Target, a flavodoxin-like domain-containing protein from Actinomycetota (possibly a single domain of it): MRVLIVVESLFGNTHVIAQVVADRLREDGVEVELVDAASATPHLDDADLVLAGAPTHNLGLPTGTSRASAVHRGAHPVSSGLREWIGTLGASSTPVVTFATKVQGRFSGSASKAAVTMLRRRGLSARQGTDFVVAGTTGPLTDGETDRARRWAGTLQG

Starting design, an 87-residue minibinder: MEIIEKELSGEIIKKFIEYLRSLPEESARDFAKNLEKLDGYTSLEYDSEDRYAIIKNLDPDSDYELFIDLDELTEEEINEIIKILMQ

Backbone model:
Amino acid sequence: MRVLIVVESLFGNTHVIAQVVADRLREDGVEVELVDAASATPHLDDADLVLAGAPTHNLGLPTGTSRASAVHRGAHPVSSGLREWIGTLGASSTPVVTFATKVQGRFSGSASKAAVTMLRRRGLSARQGTDFVVAGTTGPLTDGETDRARRWAGTLQG
Amino acid sequence: MEIIEKELSGEIIKKFIEYLRSLPEESARDFAKNLEKLDGYTSLEYDSEDRYAIIKNLDPDSDYELFIDLDELTEEEINEIIKILMQ
Repeated sequence: MRVLIVVESLFGNTHVIAQVVADRLREDGVEVELVDAASATPHLDDADLVLAGAPTHNLGLPTGTSRASAVHRGAHPVSSGLREWIGTLGASSTPVVTFATKVQGRFSGSASKAAVTMLRRRGLSARQGTDFVVAGTTGPLTDGETDRARRWAGTLQG
Repeated sequence: MEIIEKELSGEIIKKFIEYLRSLPEESARDFAKNLEKLDGYTSLEYDSEDRYAIIKNLDPDSDYELFIDLDELTEEEINEIIKILMQ
């Protein structure tokens, strides 16, 4: 089984989740490639499962404007991410499962759900996985979230 | 499957802001502040089956949008919000 993980992370929290998931899948004997969304290619057919992750900005996926705001708060400059990568995808039967980081609470949104809506509109087989909680806009991940990410990774066998 | 698209007037956005400000949650007031950043007429996309809404500027030079995950809301809240937005 081969899993491709495509992740956008501006302050590192979503990358930590992606790395924890990759580590657990590799422990289970899964072949895993973890790539940044800014560098990812539009080719999904080499993978049996794609995991797509991003932080939640403006209740959904990051945009150029929200990334610029993150740079003012100390993120490295980036010109593209998961939203843009999804826009490059062609038709594929490879299933995509989304995940995100977000602050706790109602009206906090979900980048993973925003990603599912974009993927499905492009004809991809996508479902929402799970979201992980950060204490604030720059983090950190709240206690127990890396353990929860490991448990979630254990459910992805297919 | 039902996807509804429509323009939202400034009057509808003001009513939505008023509703959000009436809620006890701080995150609802933060969302209302985000709505205040919308400039001019906006567009709504609403999908009742997939349970999301998107509000964005009609300005082609703007990438500002707000994604509303209806799964994080109560059914009463969804009904009130959609009632406002569909006026």

The site on the target comprised a loop bearing Asn58 and Leu59, the nearby Thr63 to Thr65 and Arg83, a loop bearing Arg106 and Phe107, and a helix presenting Lys113, Ala114, Thr117 and Arg121. All structures and binding effects described here were inferred by computation, not observed in experiments. Each variant carried one replacement and was compared with the current lead, initially the starting design.

Replacing arginine 51 with lysine, in the binder's third strand, was predicted to improve binding. Both residues hydrogen-bonded to target Lys113 through their backbone, and both were positively charged, so the local contacts did not explain the gain. Elsewhere, binder Glu25 gained contacts with the target's Arg106–Phe107 loop, while binder Glu72 lost some with the same loop. This variant became the current lead.

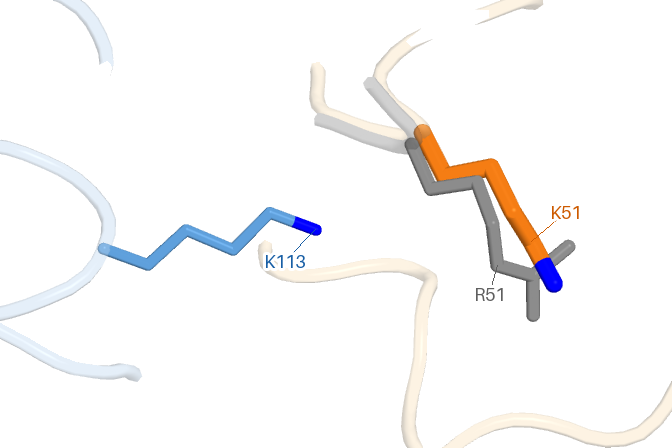
Arginine 51 to lysine beside target Lys113, with the old side chain in gray, the new one in orange and target residues in blue. The close-ups each come from a single predicted structure, whose polar contacts are dashed; the text goes by what most predictions agree on, which may be fewer bonds.

Changing asparagine 34 to methionine, in the binder's second helix, was expected to enhance affinity. The asparagine had only grazed target Asn58 and Leu59, whereas the methionine rested against Leu59. A longer, nonpolar side chain probably made a better partner for that leucine than a short amide. The earlier shifts at binder Glu25 and Glu72 also reversed. Met34 was carried forward alongside Lys51.

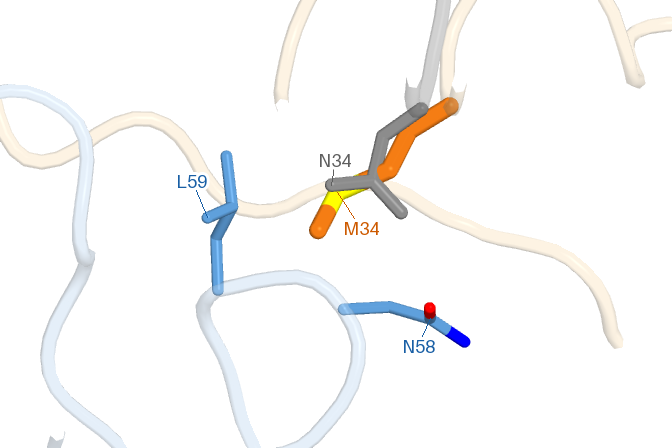
Asparagine 34 to methionine, with target Asn58 and Leu59.

Predicted affinity fell when tyrosine 52, in the third strand, was replaced with leucine. The tyrosine had lain against target Thr117 and hydrogen-bonded to Arg121. Leucine kept the first contact but had no polar group for the second, and a new salt bridge from binder Asp47 to Arg121 apparently did not compensate. The position seemed to benefit from a ring with a hydroxyl at its tip, and Tyr52 was retained.

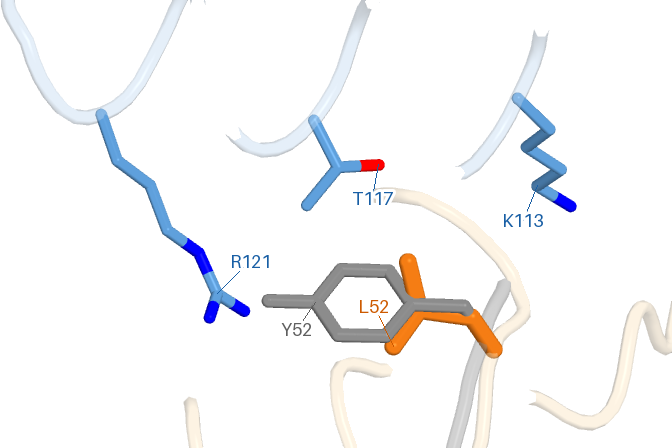
Tyrosine 52 to leucine, with target Lys113, Thr117 and Arg121.

The replacement of glutamate 45 with proline, in the second strand, was predicted to impair binding. The glutamate's salt bridge with target Arg121 gave way to a marginal contact, and binder Glu72 lost several interactions elsewhere. Proline also restricts the backbone and lacks the amide hydrogen used in strand pairing, so this variant alone could not separate loss of charge from disturbance of the strand. It was not kept.

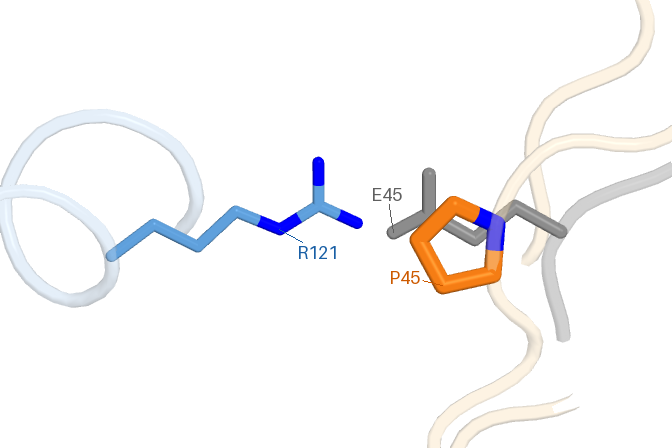
Glutamate 45 to proline, with target Arg121.

Exchanging glutamate 65 for leucine, in the fourth strand, was expected to reduce affinity sharply. The glutamate had formed a salt bridge with target Arg83, while the leucine merely brushed Arg83 and Asn58. With no other contact changes evident, the likeliest cause was that the arginine had lost its charged partner and gained little in return. The current lead kept Glu65.

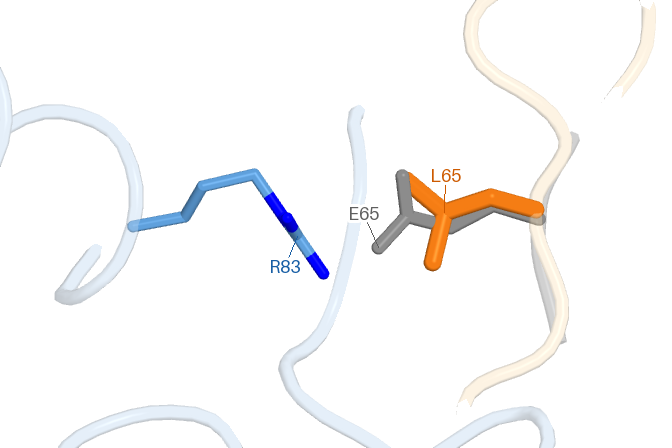
Glutamate 65 to leucine, with target Arg83.

With aspartate 63 changed to tyrosine, in a binder loop, predicted affinity fell steeply. The aspartate had sat against target Thr63 and hydrogen-bonded to the backbone of Gly64 and Thr65, as well as to the Thr65 side chain. The tyrosine variant held on here only through a bond from its own backbone to Thr65. A compact carboxylate is well suited to accepting hydrogen bonds from neighboring backbone amides, an arrangement that a bulky ring probably could not reproduce. Asp63 stayed.

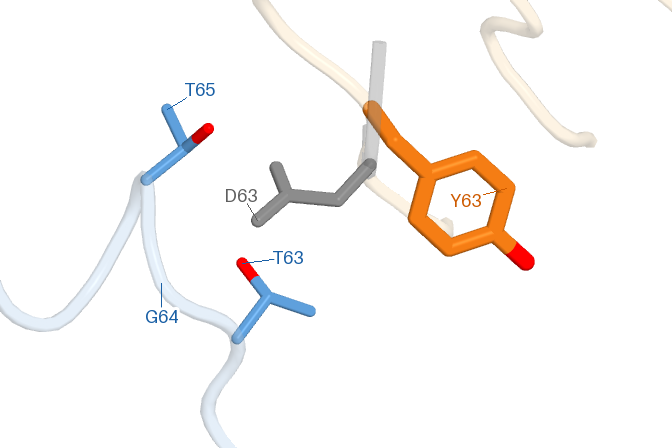
Aspartate 63 to tyrosine, with target Thr63, Gly64 and Thr65.

Leucine 73 to isoleucine, in the loop before the binder's third helix, left predicted affinity about the same. Either side chain lay against target Phe107, suggesting that this nonpolar contact tolerated a change in branching. The current lead was unchanged.

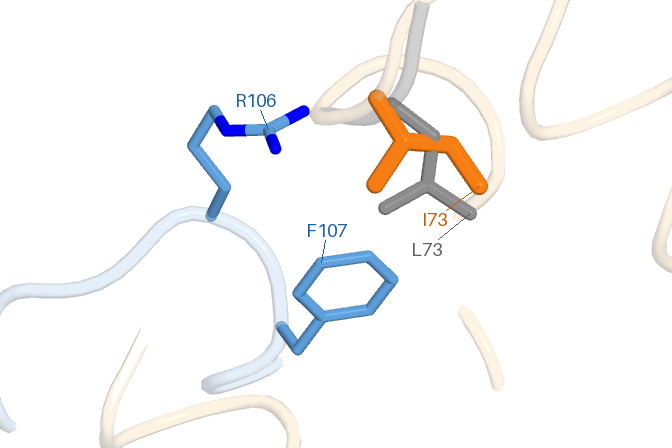
Leucine 73 to isoleucine, with target Arg106 and Phe107.

Replacing glutamate 45 with serine was expected neither to help nor to hurt. The serine made no lasting contact with the target, so the salt bridge to Arg121 appeared dispensable. Contacts elsewhere shifted much as they had with proline, including losses at binder Glu72. The proline penalty therefore more plausibly arose from its effect on the strand than from the missing charge. Glu45 remained in place.

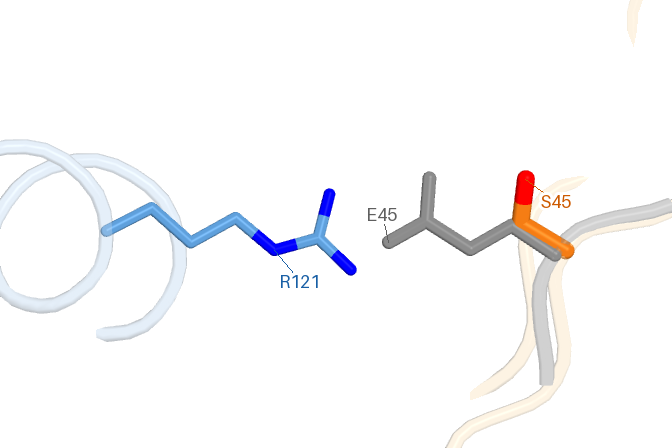
Glutamate 45 to serine, with target Arg121.

Predicted affinity rose when phenylalanine 31, in the second helix, was replaced with leucine. The phenylalanine had touched both target Leu59 and Phe107, whereas the leucine touched only Phe107. Nearby, binder Ser27 gained a contact with Gly105 and a hydrogen bond to the Phe107 backbone, and binder Asp63 gained a hydrogen bond to Thr63, although Phe67 and Glu72 lost contacts. The smaller side chain may have let the helix settle better against the target, but similar shifts had accompanied serine at position 45 without benefit, so the explanation remained tentative. Leu31 joined Met34 and Lys51 in the current lead.

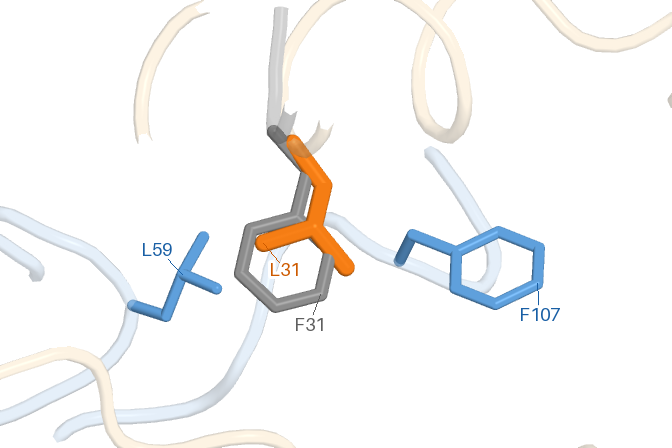
Phenylalanine 31 to leucine, with target Leu59 and Phe107.

Changing serine 27 to phenylalanine, in the same helix, was expected to hurt binding. The serine had fitted against target Gly105 and Phe107 and hydrogen-bonded to the backbone of Arg106 and Phe107. The phenylalanine touched Arg106 and Phe107 but made neither bond. Binder Leu20 and Leu23 also lost contact with Phe107, and Glu25 lost its salt bridge to Arg106, despite new salt bridges elsewhere. A large side chain unable to hydrogen-bond seemed to unsettle the grip on this loop, and Ser27 was kept.

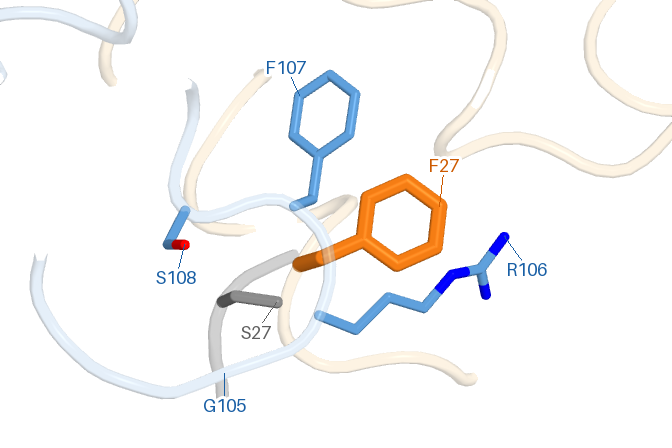
Serine 27 to phenylalanine, with target Gly105, Arg106, Phe107 and Ser108.

Leucine 73 to isoleucine was tested again, now with Leu31 present, and again predicted affinity was essentially unchanged. In this setting both side chains reached target Arg106 as well as Phe107. The two isomers appeared interchangeable, and Leu73 remained.

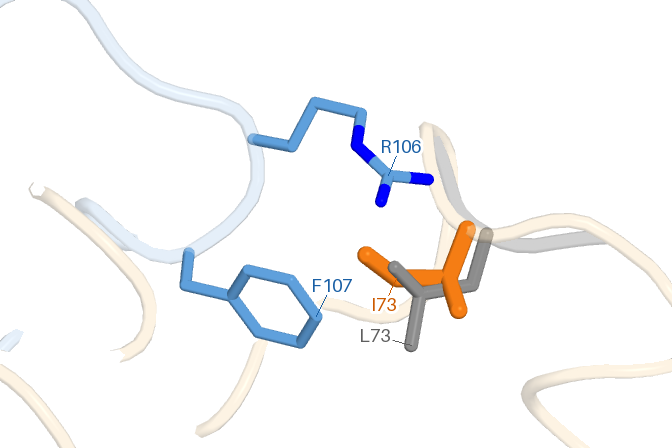
Leucine 73 to isoleucine in the Leu31 background, with target Arg106 and Phe107.

The replacement of leucine 66 with valine, in the fourth strand, was predicted to impair binding severely. The leucine had rested against target Asn58, but the shorter valine scarcely reached Asn58 or Leu59. Binder Leu31, Met34 and Phe67 gained contacts with that target loop, while Asp63 lost contacts with Thr63 and Thr65. Nonpolar character alone was apparently insufficient, and leucine's reach may have helped to position the neighboring polar interactions. The variant was set aside.

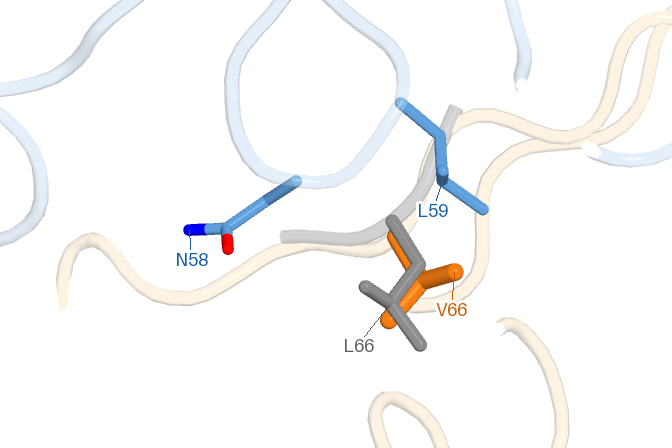
Leucine 66 to valine, with target Asn58 and Leu59.

Glutamate 72 to leucine, in the loop before the third helix, had no appreciable effect on predicted affinity. In the current lead the glutamate simply lay against target Arg106, having lost its earlier salt bridge to Lys102, and the leucine did likewise. Binder Leu31 switched from Phe107 to Leu59, and Glu25 gained a hydrogen bond to the Arg106 backbone, with no evident net benefit. The replacement was not adopted.

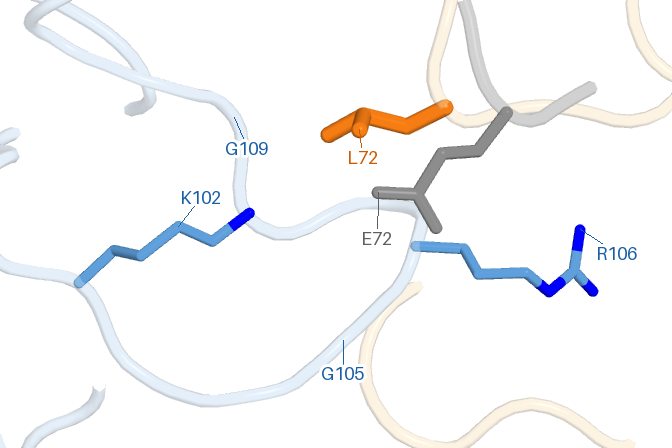
Glutamate 72 to leucine, with target Lys102, Gly105, Arg106 and Gly109.

When glutamate 72 was instead changed to glutamine, predicted affinity again held steady. The neutral amide preserved the contact with target Arg106. Since acidic, neutral polar and nonpolar side chains fared alike, charge seemed unimportant here despite the adjacent arginine. Glu72 was left as it was.

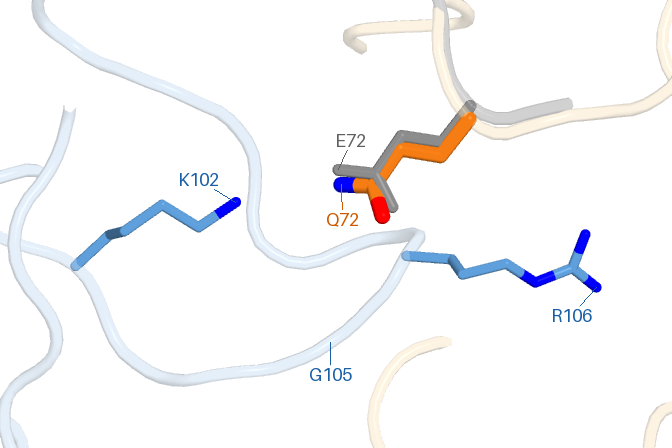
Glutamate 72 to glutamine, with target Lys102, Gly105 and Arg106.

Replacing methionine 34 with phenylalanine was expected to leave affinity much the same. The ring maintained contact with target Leu59 and extended it to Asn58. Together with the earlier gain over asparagine, this suggested that a sizable nonpolar group was what mattered, with no further reward for an aromatic one. The current lead retained Met34.

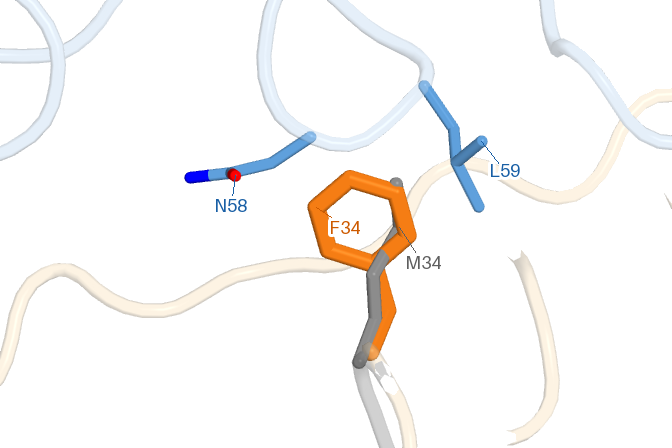
Methionine 34 to phenylalanine, with target Asn58 and Leu59.

Serine 27 to histidine produced no clear change in predicted binding. The histidine gave up the serine's hydrogen bonds to the backbone of target Arg106 and Phe107, but formed one to the backbone of Gln104 and lay against Val103, Gly105, Phe107 and Ser108. Bulk alone was thus unlikely to explain the phenylalanine result. The two better-tolerated residues shared an ability to hydrogen-bond to the loop's backbone. Ser27 stayed in the current lead.

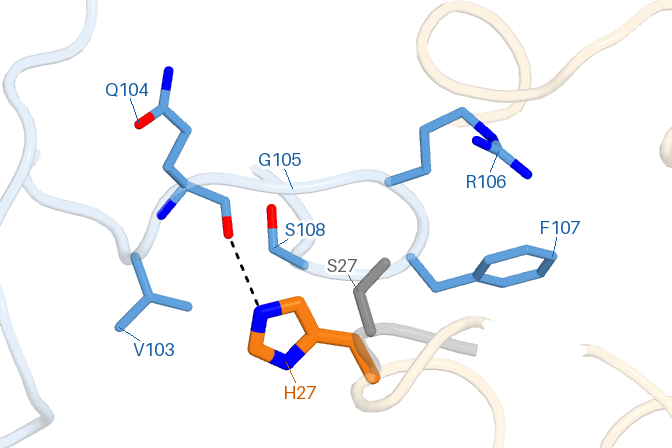
Serine 27 to histidine, with the target segment from Val103 to Ser108.

Predicted affinity was also little altered by changing aspartate 69, in the fourth strand, to asparagine. The salt bridge with target Lys113 became a hydrogen bond, the close contact with that lysine persisted, and a contact with Gly109 appeared. A neutral polar partner seemed adequate, perhaps because binder Asp71 still offered Lys113 a negative charge. Asp69 was retained.

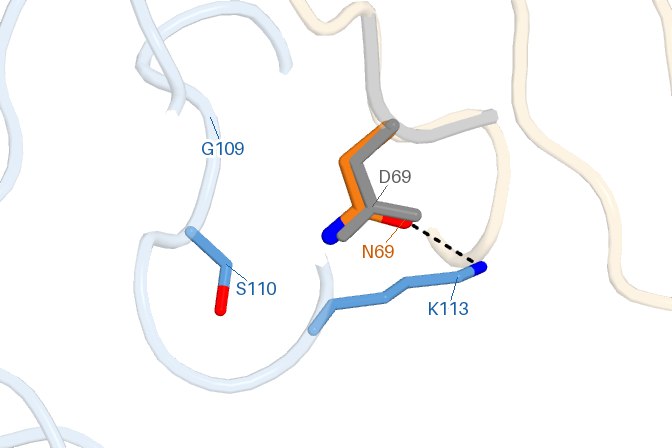
Aspartate 69 to asparagine, with target Gly109, Ser110 and Lys113.

Changing leucine 66 to serine was expected to reduce affinity greatly. The serine made only slight contact with target Asn58. Binder Tyr64 also lost its contact with Asn58, Phe67 lost its backbone-to-backbone hydrogen bond with that residue, and Asp63 no longer lay against Thr65. As with valine, gains at binder Leu31 and Met34 did not offset the damage. Both shorter residues, one polar and one nonpolar, fared badly, pointing to leucine's size and shape as the important features. Leu66 was kept.

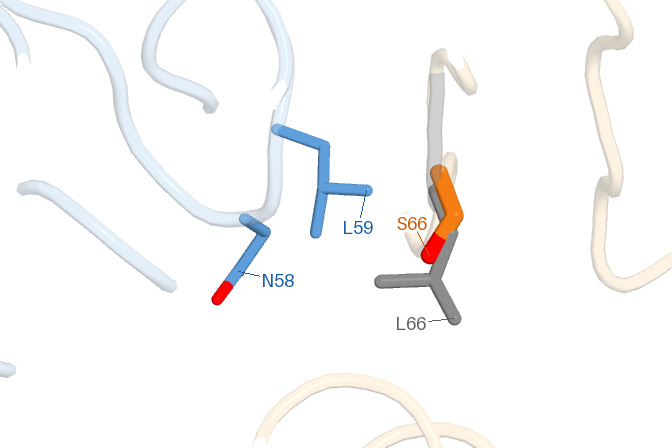
Leucine 66 to serine, with target Asn58 and Leu59.

The best design overall combined arginine 51 to lysine, asparagine 34 to methionine and phenylalanine 31 to leucine. It was predicted to bind far better than the starting design, and its interface was modelled with confidence.

Final design: MEIIEKELSGEIIKKFIEYLRSLPEESARDLAKMLEKLDGYTSLEYDSEDKYAIIKNLDPDSDYELFIDLDELTEEEINEIIKILMQ

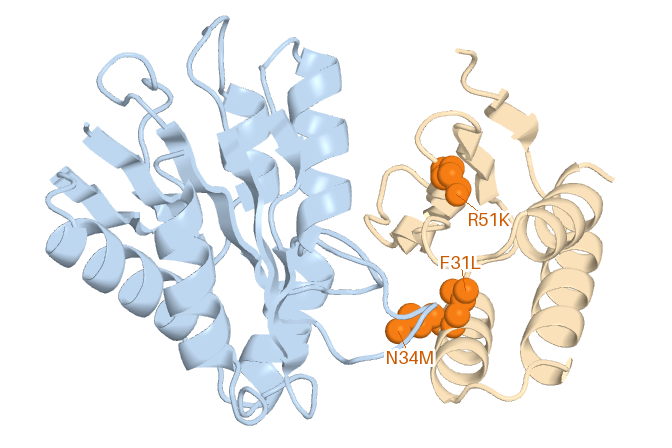
The whole final complex, with the target in pale blue, the binder in pale orange and the side chains that differ from the start as orange spheres.

Taken together, the predictions favored a binder anchored by the stretch leading into its fourth strand, where replacements were most costly. This called for a compact carboxylate at position 63 to meet target Thr63 to Thr65, a glutamate at 65 opposite Arg83, and a full-length leucine at 66 against Asn58. Tyrosine at 52 suited target Thr117 and Arg121. Around target Leu59 and Phe107, the models preferred methionine or phenylalanine at binder position 34, leucine over phenylalanine at 31, and a hydrogen-bonding residue at 27, with either leucine or isoleucine at 73. Binder Leu20, Leu23 and Ala28 also contacted Phe107, and Phe67 met Lys113 and Ala114, but these were not varied. Lysine was preferred to arginine at 51, for reasons that remained unclear.

The negative charges at binder positions 45, 69 and 72 could each be removed without predicted loss, so not every acidic residue near this basic surface counted equally. The predictions argued against tyrosine at 63, leucine at 52 or 65, shorter side chains at 66, phenylalanine at 27 and proline in the strand at 45.